The target is a CENP-V/GFA domain-containing protein, possibly just one domain of it. Its binding site is a set of strands and loops with a hydrophobic middle and polar, partly acidic edges. The binder is a helical minibinder of 91 residues. All structures and binding effects described here are computed, and none has been measured.

Target sequence: MPEARTYHGQCHCGAVRYEATTDLSSLADCNCSRCRRLGWIMQSLPAENFRLISGEDRLTLYHFNTMGIDHLFCATCGIESFARGHDGEGRELVMINVNCLEDAPPVDRAAISHWDGASF

Starting binder sequence: SLRARLLGRVLPMYFVIDEHGAGNEHALAMVRREAEKVAAEPGLDLDPAVRRRALDFLRRSRRENGKDGEAAYSFLEQALNELSRALMANQ

The predicted pose of the binder on its target:
């Protein structure tokens, strides 16, 4: 298993850029109505392992259901390259869109955990 | 590492219950089952007291399921807190 590395993520047009430090060891997807349409592969991180480099003013916020997760899309190209949430003690968490990492190795699809969000 | 992998499994559980858990017994049950797997993971060097507290919170969450949804949610979140704190503590 490779050690944690710092990867560079971005939306499609490049207006939103960030760094994420992770070993990519807990990849997940979900078949709920939103994730099915987005098609993303997710990796969650503590916020200290995430650093937004640019594009904070270029993000569009979407909330649905309980309104507890900040789904953030590039206002220009529409890509959700990451989302923000919190743990039960208020510490910030980030979920990155692994498809948006420019320098990550190819995804091992057999290692992806599948959440059955359609059953919600 | 195993700890990093398991932490990566716990963190998305917060996103799921935050987005779907209110008034949704099935979502809570799915997350509860996954949290039980993390607490019981073979080879994880988890403090036995932490494991016991997490499993106790999961059991209490299950007992409230279908009765007091807010309590079921709160106990599940407390179990997640025990697990995530322990998995982060050795950073």
């Amino acid at each position: 298993m490779p050690e944690a590395r710092t990867y560079h993520g971005q939306c499609h047009c490049g207006a939103v850029r960030y760094e994420a430090t992770t070993d990519l060891s807990s990849l997940a997807d979900c078949n709920c109505s939103r994730c099915r349409r987005l098609g993303w592969i997710m990796q969650s991180l503590p916020a200290e392992n995430f650093r937004l480099i640019s594009g904070e003013d270029r993000l569009t916020l979407y909330h649905f259901n309980t309104m507890g997760i900040d789904h953030l899309f590039c206002a220009t190209c529409g890509i959700e390259s990451f989302a923000r949430g919190h743990d039960g003690e208020g510490r910030e968490l980030v979920m990155i869109n692994v498809n948006c990492l420019e320098d990550a190795p190819p995804v091992d699809r057999a290692a992806i955990s599948h959440w059955d969000g359609a059953s919600f | 590492s195993l700890r990093a992998r398991l932490l990566g499994r716990v963190l998305p559980m917060y996103f799921v219950i935050d987005e779907h858990g209110a008034g949704n017994e099935h979502a809570l049950a799915m997350v509860r089952r996954e949290a039980e797997k993390v607490a019981a993971e073979p080879g994880l060097d988890l403090d036995p007291a932490v494991r016991r507290r997490a499993l106790d919170f999961l059991r209490r969450s299950r007992r409230e399921n279908g009765k007091d949804g807010e309590a079921a949610y709160s106990f599940l979140e407390q179990a997640l807190n025990e697990l995530s704190r322990a998995l982060m503590a050795n950073q």

The binder's first helix lays F15 against target I69, L93, V94 and M95, while its second helix meets target W115 and F120. Its fourth helix reaches the target loop around G88 and E89. Each candidate is compared with the parent sequence, the best design up to that point.

The first candidate combines F to L at position 15 with R to I at position 85, and predicted binding is sharply reduced. No reliable complex emerges. Leucine offers less surface than the ring to target I69, L93 and M95, and isoleucine cannot keep the salt bridge to target E89. Either loss could be responsible.

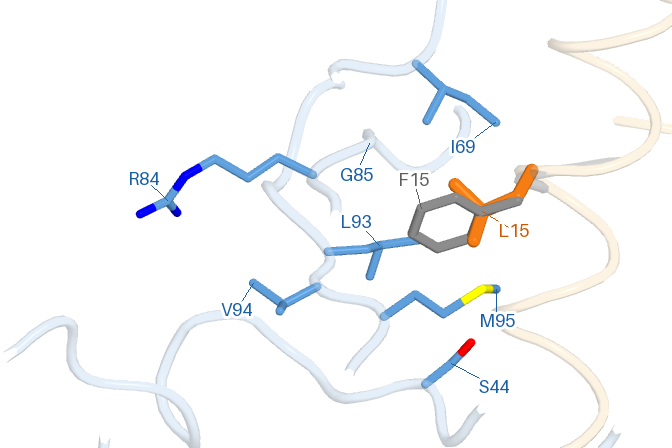
F to L at position 15, overlaid on the starting pose near target I69, L93 and M95, with the old side chain gray, the new one orange and target residues blue. Each close-up shows one of several predicted models, with close polar atoms joined by dashes; the discussion ignores those that don't recur across predictions.

Changing M to R at position 88, in the fourth helix, is expected to help. Methionine has no consistent partner, whereas arginine forms a salt bridge with target D87. Reaching an acidic edge plausibly outweighs the like charge of nearby target R91. This becomes the parent sequence.

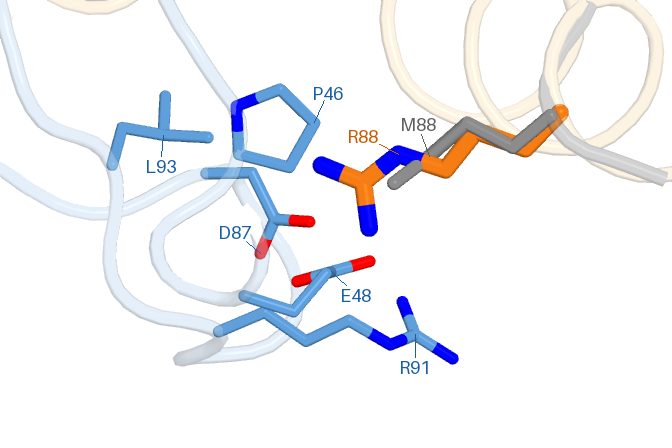
M to R at position 88, with target E48, D87 and R91.

With R to E at position 5, in the first helix, predicted binding is unchanged. Contact with target S25 goes, but a backbone hydrogen bond to target S26 survives. Such a bond can tolerate a reversal of side-chain charge. The parent sequence stays.

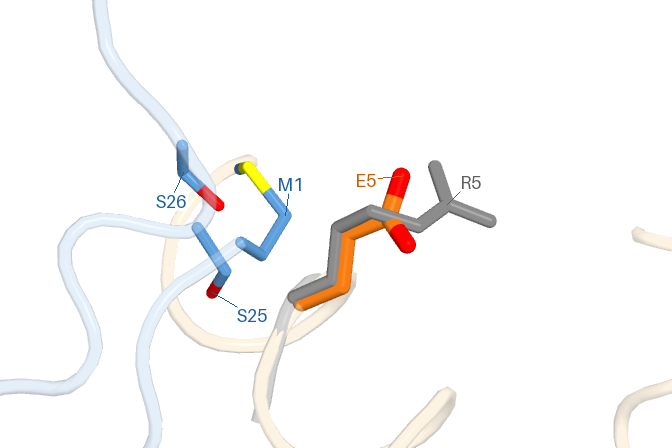
R to E at position 5, beside target S25 and S26.

Pairing E to Q at position 19 with N to H at position 81 is strongly disfavored by the calculation. Binder E19 normally lies against target F64 and I69 and hydrogen bonds with T66 and H71, while binder N81 bonds to the backbone of target G88. Both polar anchors change at once and the binder cannot be placed with confidence, so neither mutation can be singled out.

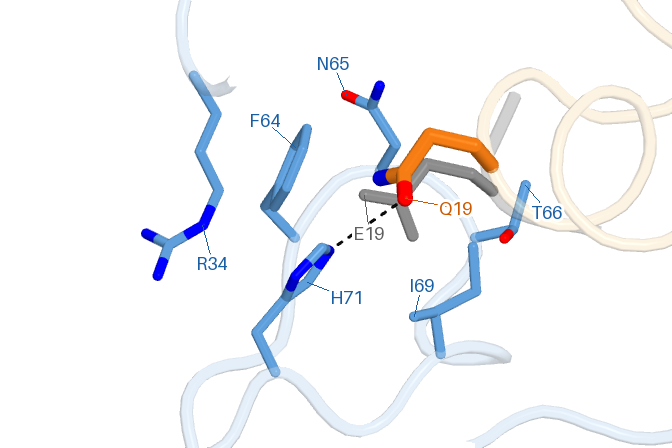
E to Q at position 19, among target F64, T66, I69 and H71.

A candidate with V to I at position 16 scores level with the parent sequence. Both branched side chains rest against target W115 and F120, so the extra carbon seems to fit without adding anything. Valine is kept.

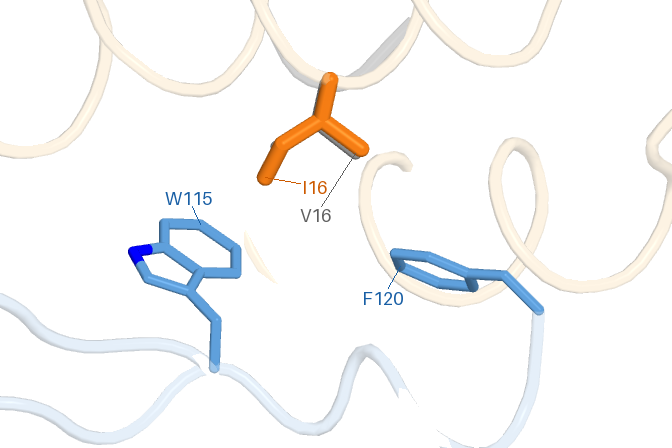
V to I at position 16, against target W115 and F120.

Together, G to D at position 8 and R to I at position 88 are expected to hurt greatly. Where glycine only grazes the target, aspartate hydrogen bonds to S25 and S26 but brings its charge close to target D23. Isoleucine gives up the salt bridge to target D87. New hydrogen bonds apparently cannot offset the repulsion, the lost ion pair, or both.

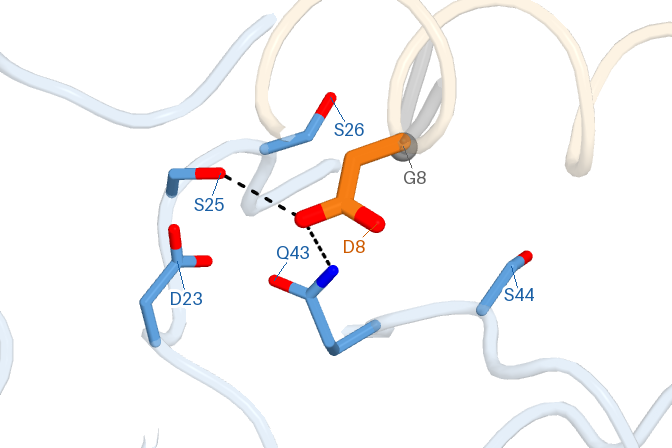
G to D at position 8, near target D23, S25 and S26.

The mutation M to N at position 13 scores below the parent sequence. Methionine leans on target W115, and the shorter, polar asparagine finds no lasting contact. Binder H20 also loses its hydrogen bond to target N65. The tryptophan probably prefers a nonpolar neighbor on this side.

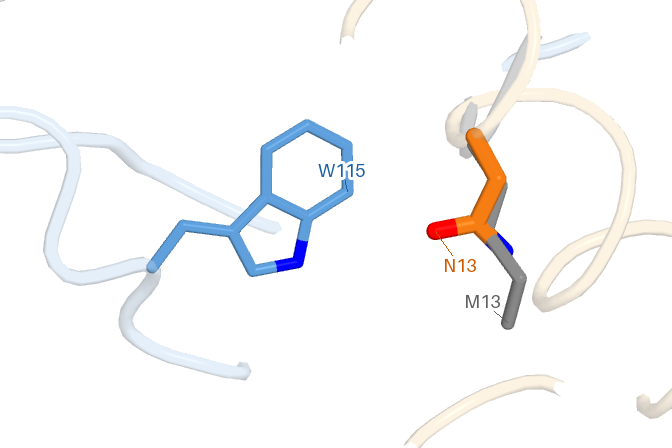
M to N at position 13, next to target W115.

Predicted binding is reduced by A to F at position 27 combined with N to D at position 81. The ring extends alanine's contact with target F120 to D116 and G117, but binder V16 loses touch with F120. Aspartate keeps the bond to target G88 while sitting near the acidic D87 and E89. Crowding and charge repulsion are both plausible causes.

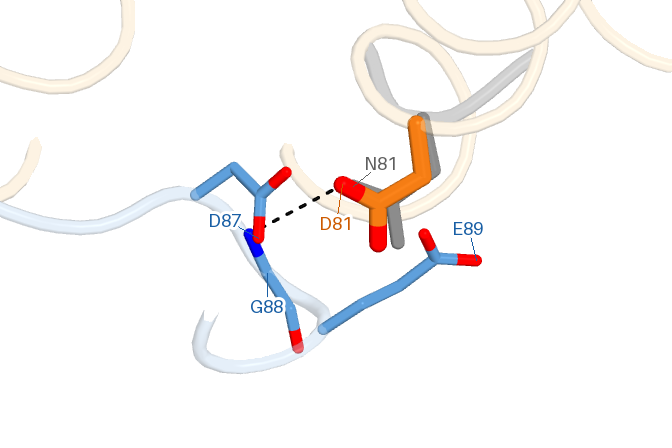
N to D at position 81, by target D87, G88 and E89.

Replacing M with E at position 30, in the second helix, is favored by the calculation. Glutamate retains contact with target W115 and F120 and leaves D116. Binder V31 now reaches W115, and binder R88 trades its bridge to target D87 for contact with P46. These shifts do not clearly explain the gain, but E30 joins the parent sequence.

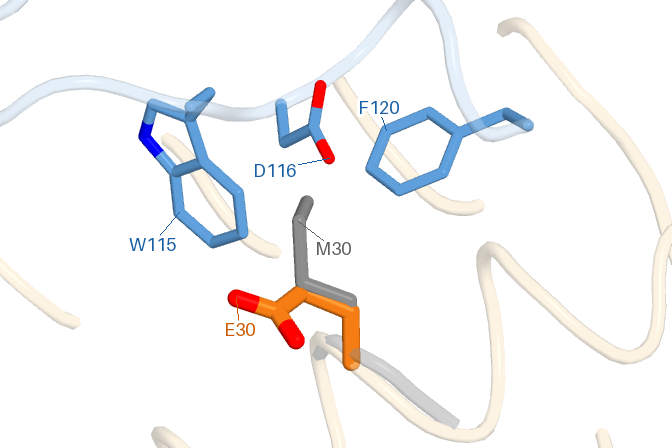
M to E at position 30, with target W115, D116 and F120.

On its own, F to M at position 15 is expected to hurt. Methionine still meets target I69, L93 and M95 but loses R84, G85 and V94. A flexible chain seems to fill this broad patch less well than a flat ring.

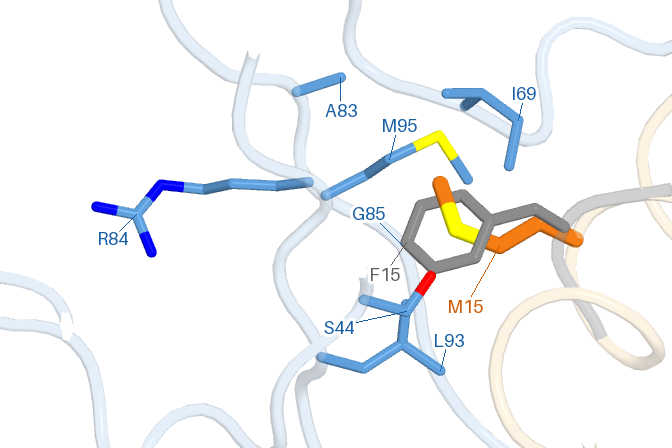
F to M at position 15, among target I69, R84, G85, L93 and M95.

The calculation disfavors N to K at position 24, in the loop after the first helix. Asparagine sits against target F120 and hydrogen bonds to its backbone, whereas lysine merely brushes it. Binder E19 also loses its bonds to target T66. The short amide appears better placed to hold the end of the target chain.

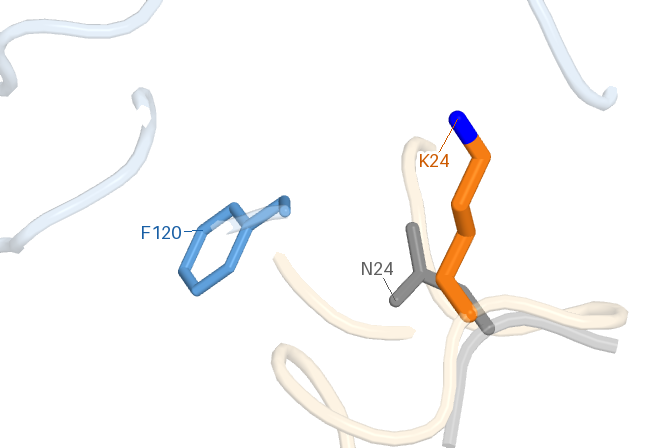
N to K at position 24, beside target F120.

Predicted binding is unchanged by E to Q at position 30. Glutamine keeps target W115 and F120 and adds a hydrogen bond to the D116 backbone, while binder N81 loses its bond to target G88. Negative charge therefore seems unnecessary here, and a polar side chain of this length may be enough. Glutamate remains.

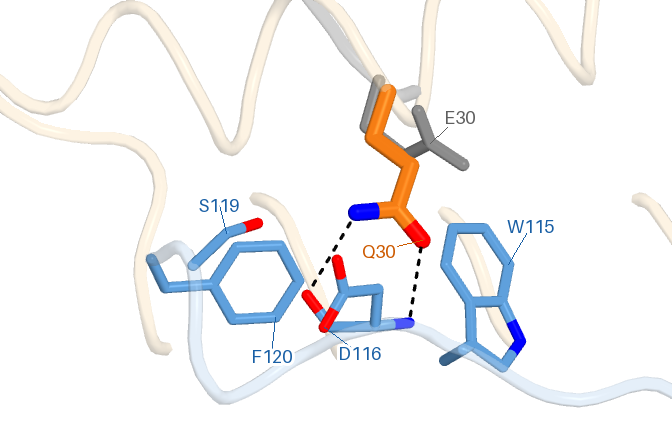
E to Q at position 30, with target W115, D116 and F120.

A candidate carrying F to Y at position 15 and E to G at position 77 scores far below the parent sequence. It yields no dependable binding arrangement. Tyrosine adds a hydroxyl to a ring surrounded by target I69, L93 and M95. Glycine removes the side chain touching target G88 and may loosen the fourth helix. Their effects cannot be separated.

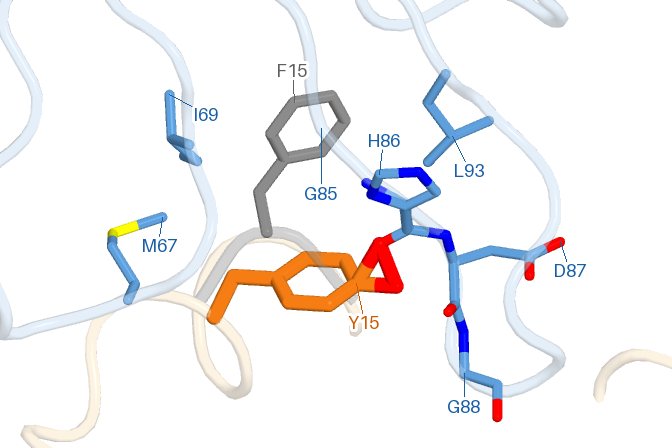
F to Y at position 15, near target I69, G85 and L93.

With R to K at position 9 and P to F at position 12, predicted binding is improved. Lysine, like arginine, only skims the target. Proline makes little contact, but phenylalanine settles against target A28, M42, M95 and W115. Filling this hydrophobic patch is the likelier explanation, although neither mutation is tested alone. Both enter the parent sequence.

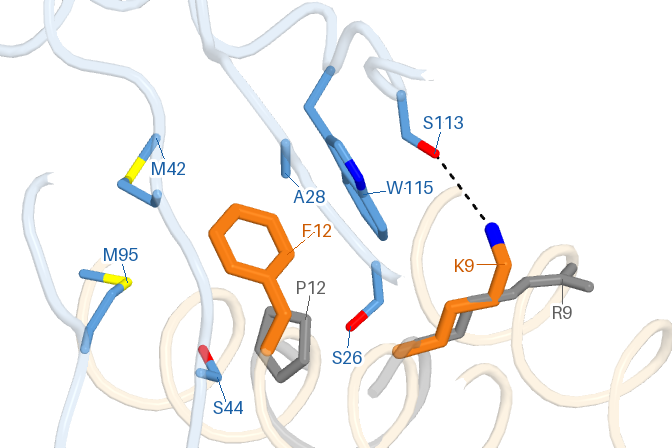
P to F at position 12 and R to K at position 9, with target S26, A28, M42, M95 and W115.

On this background, R to E at position 5 plus V to I at position 16 scores about the same. Position 5 keeps its backbone hydrogen bond, now to target S25, and position 16 keeps target W115 and F120. The partners are identical before and after, and neither mutation is adopted.

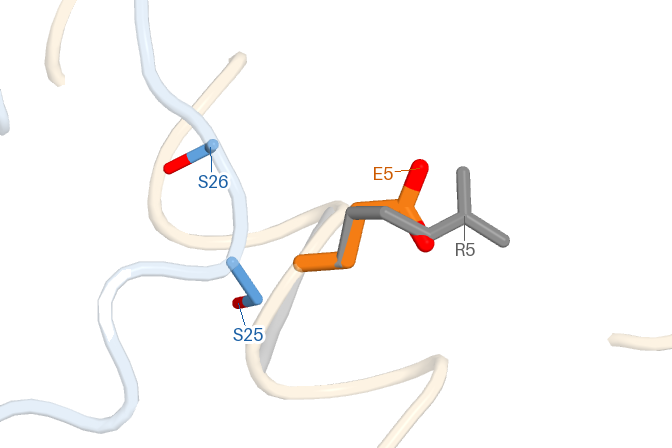
R to E at position 5, near target S25 and S26.

Taken alone, R to E at position 5 is again expected to make no difference. Both side chains touch target S25 and the backbone bond persists, suggesting that charge matters little here. Arginine stays.

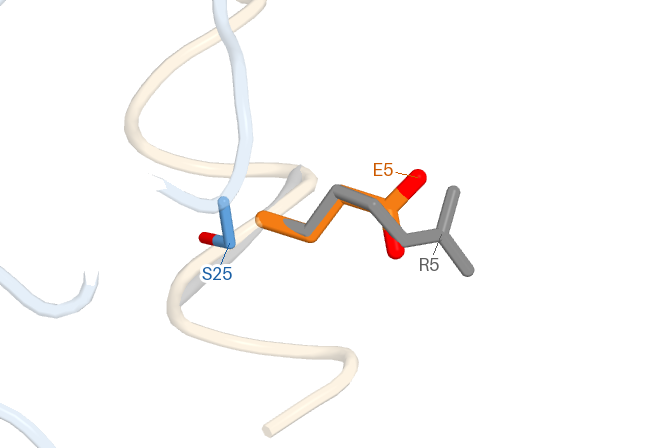
R to E at position 5, beside target S25.

The calculation is indifferent to A to Y at position 4. Alanine hardly reaches target D23 and S25, while tyrosine lies against D23. Extra contact with a polar edge seems to be worth little, and the parent sequence stands.

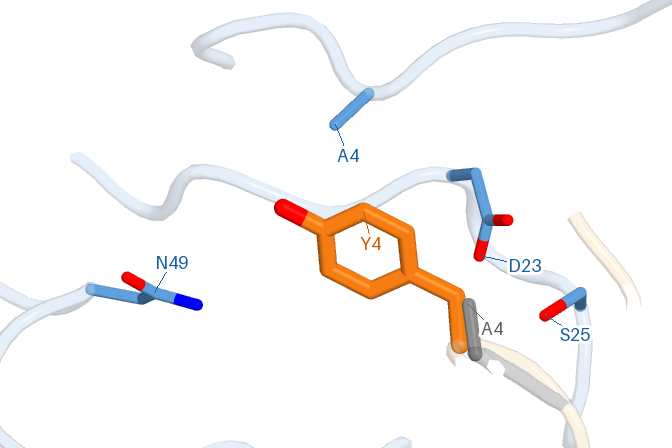
A to Y at position 4, near target D23 and S25.

Changing F to Y at position 12 leaves predicted binding unchanged. Either ring contacts target A28, M42, M95 and W115, so this patch apparently accommodates a hydroxyl without rewarding it. Phenylalanine is retained.

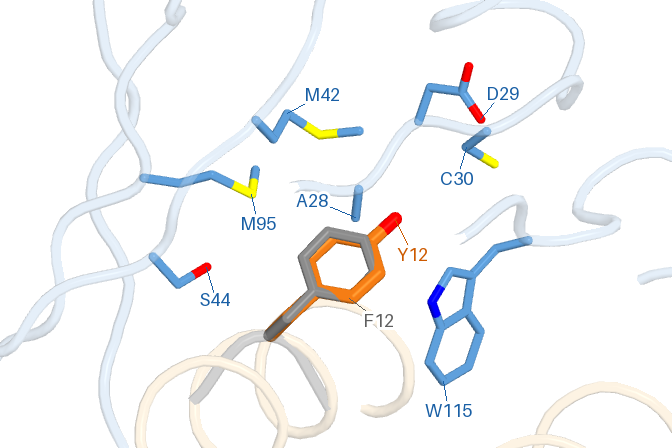
F to Y at position 12, among target A28, M42, M95 and W115.

The mutation L to S at position 11 scores on a par with the parent sequence. Serine keeps target S44 and L93 but gives up L45 and P46. Those contacts may contribute less than leucine's size suggests. The mutation is not carried forward.

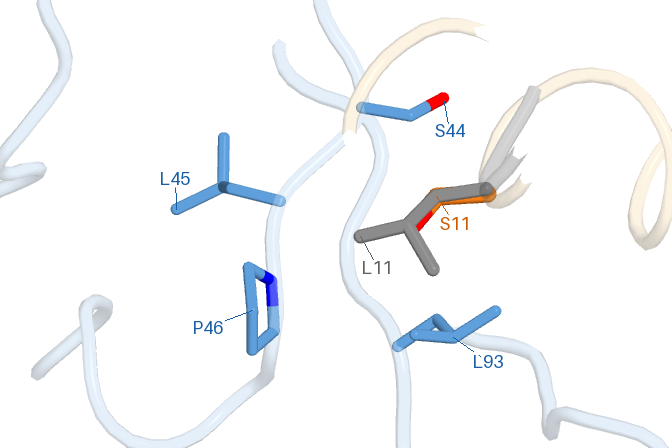
L to S at position 11, with target S44, L45, P46 and L93.

The best design overall carries R to K at position 9, P to F at position 12, M to E at position 30 and M to R at position 88. It scores far above the start, with a confidently predicted interface in which binder R88 now forms its salt bridge with target E48.

Final binder sequence: SLRARLLGKVLFMYFVIDEHGAGNEHALAEVRREAEKVAAEPGLDLDPAVRRRALDFLRRSRRENGKDGEAAYSFLEQALNELSRALRANQ

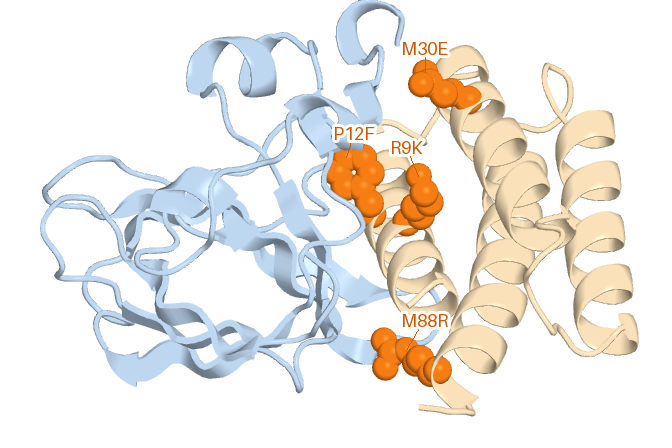
The final complex, with the target pale blue, the binder pale orange and side chains that differ from the start as orange spheres.

For this target, the predictions favor a first helix that presents aromatic rings to the hydrophobic middle of the site. Binder position 15 does best with phenylalanine against target I69, L93 and M95, while position 12 accepts phenylalanine or tyrosine against target A28, M42, M95 and W115. Around target W115 and F120, the binder is favored with methionine at 13, valine or isoleucine at 16, asparagine at 24, and glutamate or glutamine at 30. Arginine at binder position 88 suits the acidic edge. Binder E19, E77, N81 and R85 are prudent to keep, though they are only changed alongside other mutations. Binder positions 4, 5 and 11 tolerate the substitutions tried.

The predictions argue against replacing the ring at binder position 15, putting a short polar residue at 13, or putting lysine at 24. More tentatively, since the evidence comes from paired mutations, they discourage bulk at binder position 27 and new negative charge near target D23, D87 and E89.